The target is the vacuolar protein sorting/targeting protein PEP1 from Basidiomycota, or possibly one domain of it. Its binding site spreads over several strands and the neighbouring loops and helices, mixing exposed aromatic side chains with many charged ones. All structures and binding effects described here are computed, and none is measured.

Target sequence: MASNEDIKLSEEHPPTARAITAFKTIEGSIKNHMIKLRRDWNKHEPRMWAATEGLSDEELTNWTAEKDLVGTRAGAVAYGVIIFGRIRIPALSKSGYVFVRIFDPSDEAKSDRDVEFHSIFTNEIRNPATAHEVGKENDIIDYRAIQTDEDKLEFFNE

Starting design, an 87-residue minibinder: SSSAEEEEEERRIEEELEFLKQLAEQLRKRKFELEKQSSSSSSSALNSALSSQISQVKSQLSFVYIRIDVLYAQLSILRRRRKKRNQ

Structure prediction before any mutation:
């Protein structure tokens, strides 16, 4: 429904109890998608899940929304809220996160609450040292599914 | 009835979402391949053709992602209506 121009996002903040409940509701869907994406993208370049090399699927997904959802940004849309979450992957030796988009339906139909998993963000990584003419993008290096402390939780619709 | 029509529309939307997500993945792989070729090329003719193909894939991805968001919004409305009817 919405582009970045149509949604006003909050600043990133610790998750509310409602956000934790929403992410917990679809935790399995997120974990299954992580496993599928890693498996699908291991076959060729770019290896977007390379930061998780050596982790089993169980280690990759041993996070929980209650412990590991450490930040969120939210924006109101028709009939609910789009929430972007920063989820820590505790099995990584360095701080690493997945960024996840979900939809949490509004209170108008409280008995019919259906949280939706939307997507996991993948970051385009480009060589900042590549010399290019004005208007050209730097050379692409990778797509990266694991984000760092330096990466901002921004709008995405992937 | 309109109830049956909405439930069929819900299924149609779910099928289209699955298709579009798979298409987006294919387009992202294609975009990466094209950009890697462009980075390694010194031919001005090849680079011009690659730039055109990259632009086309970017436009296709943008359309697909926008369509996915529209479908999510429609789906959430239909799912809420169905659950209200079943109370």
């Amino acid at each position: 429904m919405a582009s970045n121009e149509d949604i006003k996002l909050s600043e990133e903040h610790p998750p509310t109890a409602r956000a934790i409940t929403a992410f917990k509701t679809i935790e399995g869907s997120i974990k299954n998608h992580m496993i599928k994406l890693r498996r699908d993208w291991n076959k060729h370049e770019p290896r977007m899940w390379a930061a998780t090399e050596g982790l089993s699927d169980e280690e990759l997904t041993n996070w929980t929304a209650e412990k590991d959802l450490v930040g969120t940004r939210a924006g109101a849309v028709a009939y609910g809220v789009i929430i972007f979450g920063r989820i820590r992957i505790p099995a990584l030796s360095k701080s690493g996160y997945v960024f996840v988009r979900i939809f949490d339906p509004s209170d108008e139909a409280k008995s019919d609450r259906d949280v939706e998993f939307h997507s996991i963000f993948t970051n385009e990584i480009r060589n900042p040292a590549t010399a290019h003419e004005v208007g050209k993008e730097n050379d692409i290096i990778d797509y990266r599914a694991i984000q760092t402390d330096e990466d901002k939780l921004e709008f995405f619709n992937e | 009835s309109s109830s049956a029509e909405e439930e069929e529309e819900e299924r149609r939307i779910e099928e289209e979402l699955e298709f579009l997500k798979q298409l987006a993945e294919q387009l992202r792989k294609r975009k990466f391949e094209l950009e890697k070729q462009s980075s390694s090329s010194s031919s001005s003719a090849l680079n011009s053709a690659l730039s055109s193909q990259i632009s086309q894939v970017k436009s296709q991805l943008s359309f697909v992602y926008i369509r996915i968001d529209v479908l999510y919004a429609q789906l959430s409305i239909l799912r809420r209506r169905r659950k209200k009817r079943n109370q």

The binder meets the site with two helices. Helix 1 lies against the target's Trp41, Pro46, Ile140 and Tyr143, while helix 2 runs past its Arg101, Phe103, Glu116 and His118. Each round makes one or more replacements in the working design, meaning the best design so far, and is judged against it.

## Round 1: S76A

S76A is predicted to make the binder hold the target far less well. Ser76 on helix 2 rests against the target's Phe103, and with alanine there the binder cannot be placed reliably. Only a hydroxyl is removed, and that packing contact does not explain so large an effect. Ser76 stays.

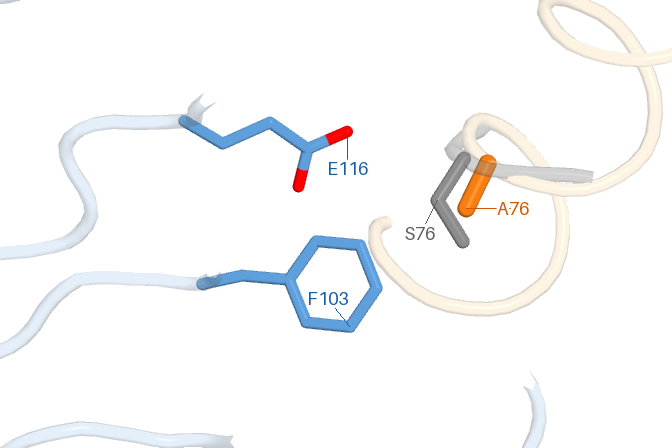
S76A overlaid on the earlier pose near target Phe103 and Glu116, with the old side chain gray, the new one orange and target residues blue. These views use one predicted model apiece and draw its polar contacts as dashes; only those that persist from model to model count as bonds in the text.

## Round 2: D69F+R80E

The affinity of D69F+R80E is estimated to be far below that of the working design. On helix 2, Asp69 forms a salt bridge with the target's Arg101, and Arg80 grazes the target's Tyr79. The variant has no convincing binding mode and is dropped. Losing the bridge or reversing the charge at position 80 could each be responsible.

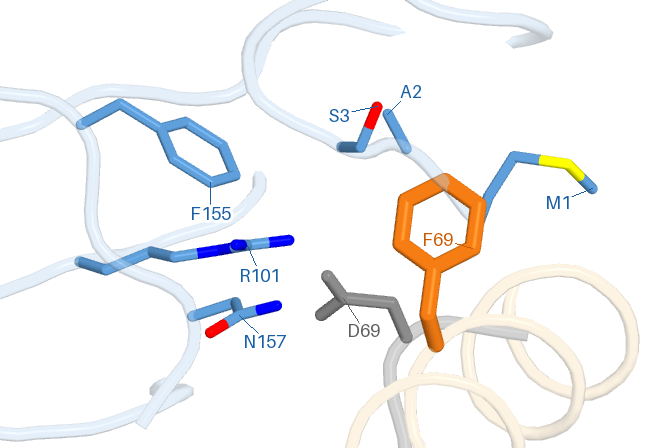
D69F overlaid on the earlier pose near target Arg101, Phe155 and Asn157.

## Round 3: L75F

With L75F, the modelled interaction is severely undermined. Leu75 on helix 2 only brushes the target's Glu116, yet the variant yields no dependable complex. A rigid, nonpolar ring may be a poor neighbour for that carboxylate. The replacement is discarded.

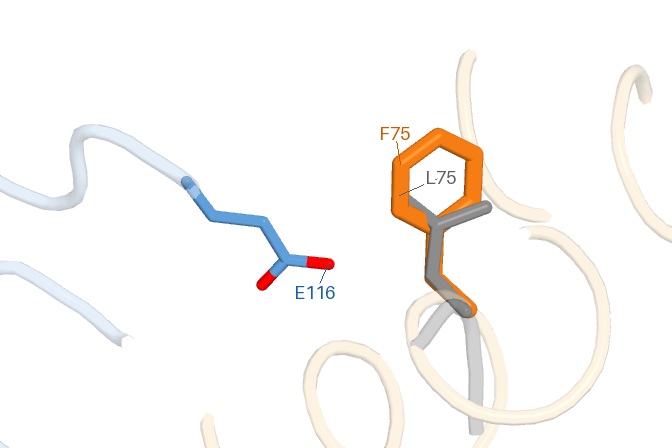
L75F overlaid on the earlier pose beside target Glu116.

## Round 4: L75R

For L75R, the interface is predicted to bind better. Arg75 turns leucine's marginal contact with the target's Glu116 into a salt bridge, and the binder's Arg80 gains a hydrogen bond to target Ser106. Set beside phenylalanine, this suggests that the position rewards complementary charge more than bulk. L75R enters the working design.

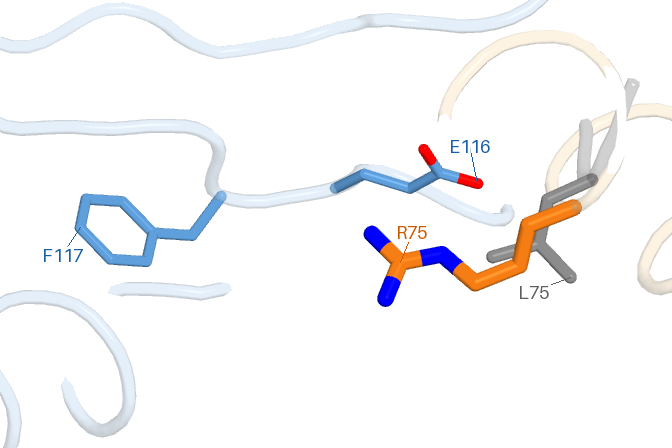
L75R with target Glu116 and Phe117.

## Round 5: V70W

Introduced into the binder, V70W leaves the computed affinity about the same. Neither valine nor tryptophan at this helix 2 position touches the target consistently, which is probably why the large ring is tolerated. The binder's Lys29 picks up packing against target His44 without evident benefit, and Val70 is retained.

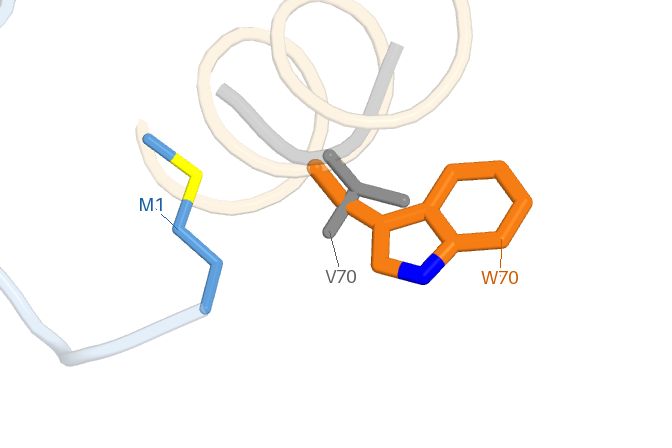
V70W with target Met1.

## Round 6: R28I

R28I makes predicted binding far worse. Arg28 on helix 1 hydrogen-bonds to the target's Thr122, lies against Thr122 and Tyr143, makes a backbone hydrogen bond to Tyr143 and pairs with Glu158. Short, branched isoleucine can supply neither the side-chain hydrogen bond nor the salt bridge, a likely reason that no clear pose emerges. Arg28 stays.

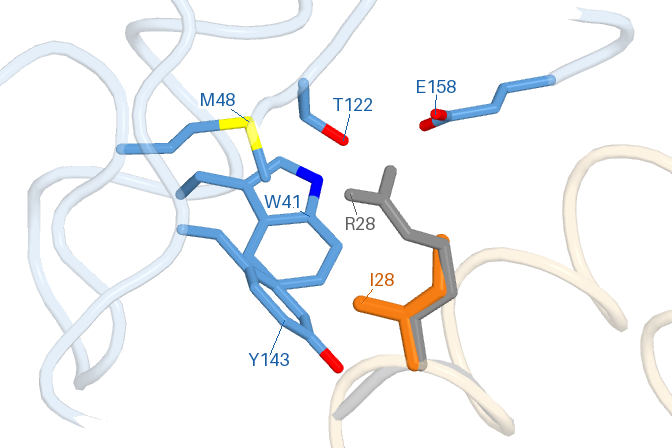
R28I overlaid on the earlier pose among target Trp41, Thr122, Tyr143 and Glu158.

## Round 7: R28Y

The R28Y variant's affinity is estimated to be far lower than the working design's. Its position on the target is again uncertain, and it is set aside. Tyrosine is large and can hydrogen-bond, so those properties alone seem insufficient. It lacks arginine's flexibility and its positive charge facing the target's Glu158.

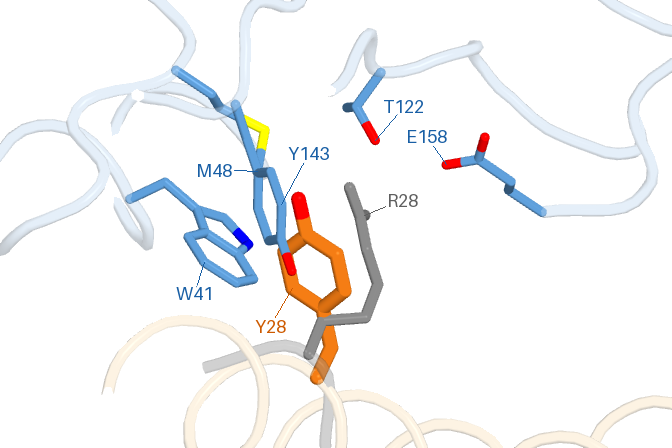
R28Y overlaid on the earlier pose among target Trp41, Thr122, Tyr143 and Glu158.

## Round 8: K84A

K84A greatly weakens the computed interaction. Lys84 on helix 2 has only a glancing contact with the target's Glu108, and alanine makes no persistent contact. Positive charge near this acidic loop may help, but the contacts do not account for the size of the loss. Lys84 is kept.

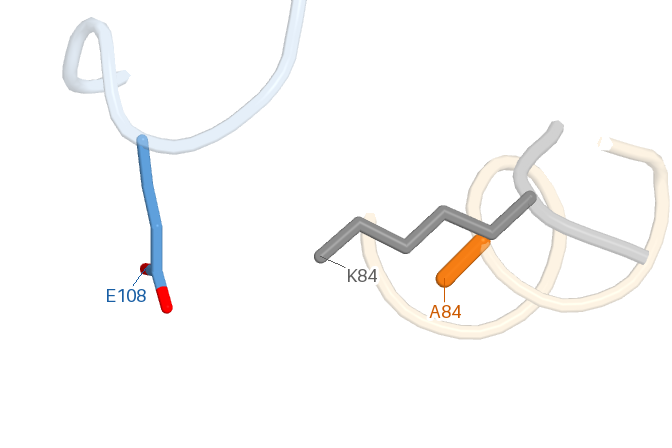
K84A with target Glu108.

## Round 9: E35H

For E35H, the modelled interface binds better. Glu35 on helix 1 bridges to the target's Arg126 and touches Ile140, but sits close to the like-charged Glu137. His35 gives up the bridge, nestles against target Asp139 and Ile140, and hydrogen-bonds to Asp139 and the Ile140 backbone. Relief of repulsion and a closer fit to this acidic loop plausibly outweigh the lost ion pair.

Elsewhere on the binder, Lys29 gains contact with target His44 and Lys31 with target Ile140, while Arg28, Phe32 and Arg80 shed some contact. E35H is carried forward.

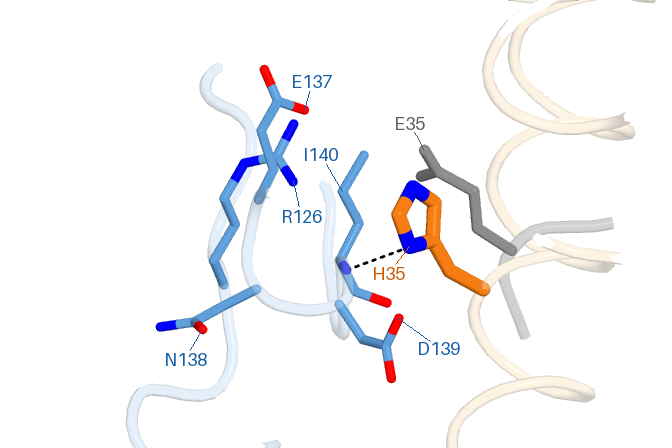
E35H with target Arg126, Glu137, Asp139 and Ile140.

## Round 10: F32L

Once F32L is introduced, the predicted affinity is badly compromised. Phe32 on helix 1 sits among the target's Glu45, Pro46, Ile141 and Tyr143. Leucine trades Glu45 for Ile140 and keeps the others, but the binder shifts. Its Glu25 and Ser76 lose hydrogen bonds to target Trp41 and Glu116, respectively, and its Lys29 no longer packs against His44. The broad ring appears to set the position of both helices, and Phe32 remains.

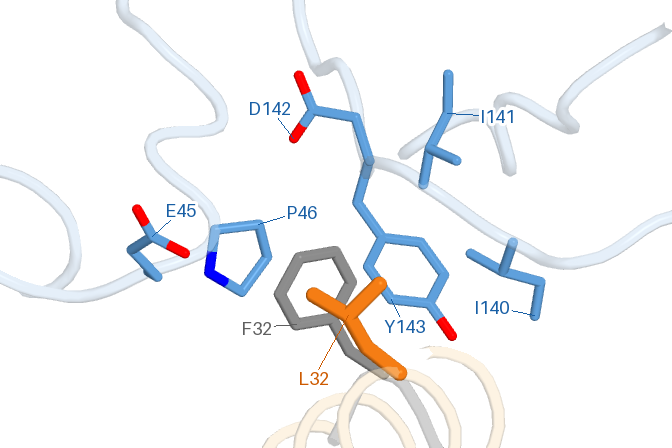
F32L with target Glu45, Pro46, Ile140, Ile141 and Tyr143.

## Round 11: H35R+Y65N

H35R+Y65N is expected to make binding far worse. The pair removes both the histidine fitted against the target's Asp139 and Ile140 and the helix 2 tyrosine lying on its Asn157 and Glu158. No trustworthy pose results, and the effects of the two replacements cannot be separated. Neither is adopted.

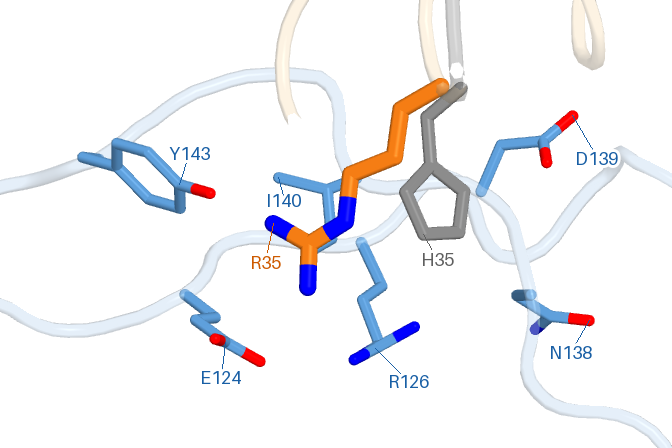
H35R overlaid on the earlier pose near target Arg126, Asp139 and Ile140.

## Round 12: F32E

The estimated affinity of F32E falls far short of the working design's. The variant has no well-defined complex and is rejected. Glutamate would put a negative charge beside the target's Glu45 and against the largely nonpolar Pro46, Ile141 and Tyr143, probably adding repulsion and a desolvation cost to the loss of the ring.

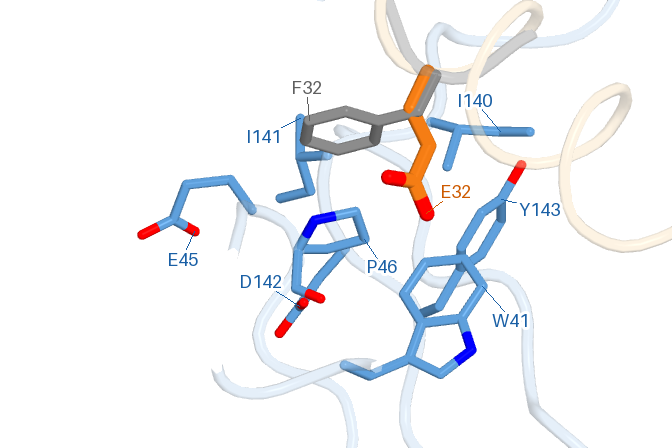
F32E overlaid on the earlier pose among target Glu45, Pro46, Ile141 and Tyr143.

## Round 13: K29V+K83R

With K29V+K83R, the predicted interaction is reinforced. On helix 1, Val29 preserves lysine's packing against the target's Trp41 and His44 but loses the hydrogen bond to His44. On helix 2, Lys83 pairs with target Glu108 and hydrogen-bonds to the Asp112 backbone. Arg83 instead forms salt bridges with Asp107 and Asp114 and lies along Pro105, Ala109, Lys110 and Asp114.

The binder's Ser76 loses its hydrogen bond to target Glu116. Arginine's broad guanidinium seems well suited to the acidic patch, as does nonpolar valine to the aromatic rings, but neither replacement is tested alone. Both join the working design.

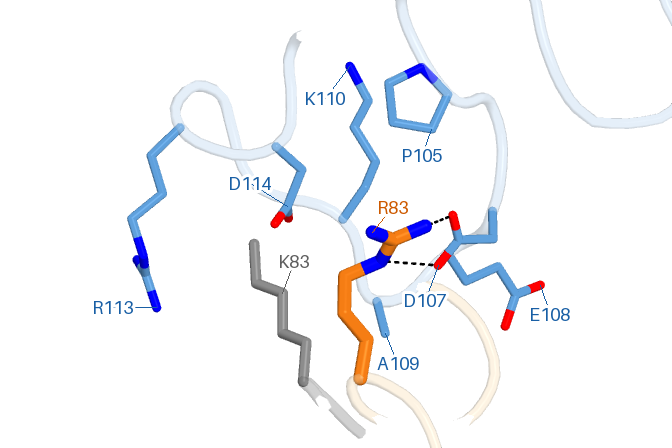
K83R with target Pro105, Asp107, Glu108, Ala109, Lys110 and Asp114.

## Round 14: H35E

For H35E, the interface is computed to bind far worse. Restoring glutamate recovers the salt bridge to the target's Arg126, but forfeits the hydrogen bonds to Asp139 and Ile140 and brings negative charge near Glu124 and Glu137. Packing also changes around the binder's Lys31, Phe32 and Arg80. This supports the idea that the bridge cannot make up for such acidic surroundings. His35 stays.

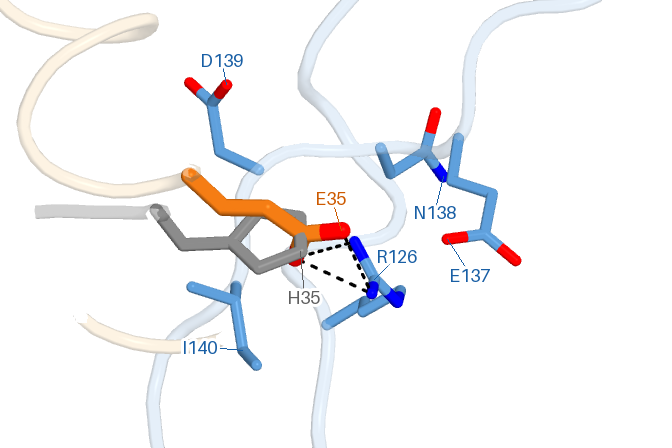
H35E with target Arg126, Glu137, Asp139 and Ile140.

## Round 15: R28Q

Placed in the binder, R28Q lowers the predicted affinity. Gln28 retains the packing and backbone hydrogen bond with the target's Tyr143 and adds contact with Trp41, but loses the Thr122 hydrogen bond and Glu158 salt bridge. On the binder's helix 2, Ser76 regains its hydrogen bond while Arg80 and Arg83 lose some packing. Flexible, polar glutamine may mimic arginine better than isoleucine or tyrosine does, which would explain the milder loss. Arg28 is retained.

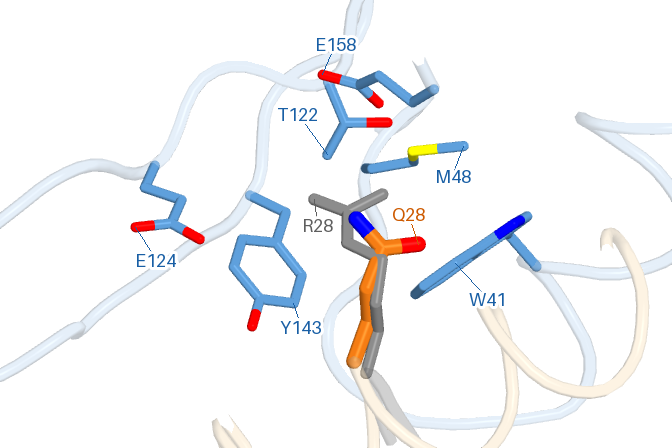
R28Q with target Trp41, Thr122, Tyr143 and Glu158.

## Round 16: F32A

F32A makes modelled binding far worse. A methyl group cannot span the surface that phenylalanine covers between the target's Pro46 and Tyr143, presumably the reason the binder finds no settled placement. The working design is unchanged.

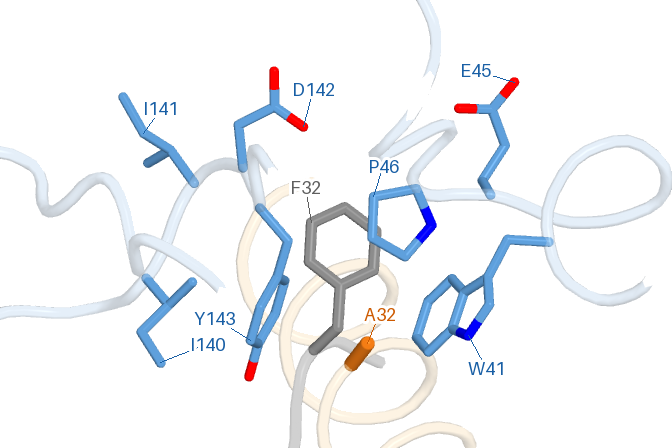
F32A overlaid on the earlier pose among target Glu45, Pro46, Ile141 and Tyr143.

## The resulting design

The best design overall is K29V+E35H+L75R+K83R. Its interface is modelled with confidence, and it is predicted to bind far better than the starting design.

Final sequence: SSSAEEEEEERRIEEELEFLKQLAEQLRVRKFELHKQSSSSSSSALNSALSSQISQVKSQLSFVYIRIDVLYAQRSILRRRRRKRNQ

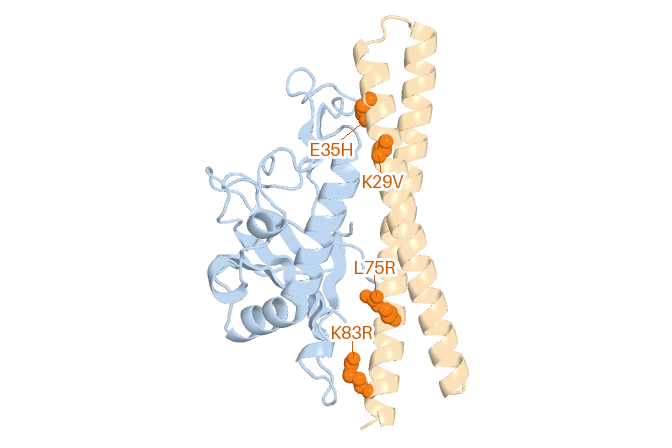
The whole final complex, with the target pale blue, the binder pale orange and side chains that differ from the start as orange spheres.

## What this target wants from a binder

On helix 1, the predictions favor arginine at 28, reaching the target's Thr122 and Glu158, and phenylalanine at 32, covering its Pro46, Ile141 and Tyr143. At 35 they favor histidine, which hydrogen-bonds to the target loop at Asp139 and Ile140. Valine at 29 is compatible with the target's Trp41 and His44.

On helix 2, they favor long, positive side chains facing the target's acids: Arg75 and Arg79 at Glu116, and Arg83 at Asp107 and Asp114, although Arg83 is assessed only together with Val29. The binder's Ser76 and Lys84 are worth keeping despite their modest contacts, as are Asp69, Tyr65 and Arg80 on the weaker evidence of paired replacements.

The predictions argue against removing the charge at binder position 28, shrinking or charging the side chain at 32, and placing an acid at 35 or phenylalanine at 75. Extra bulk at 70, which has no steady partner on the target, brings no expected gain.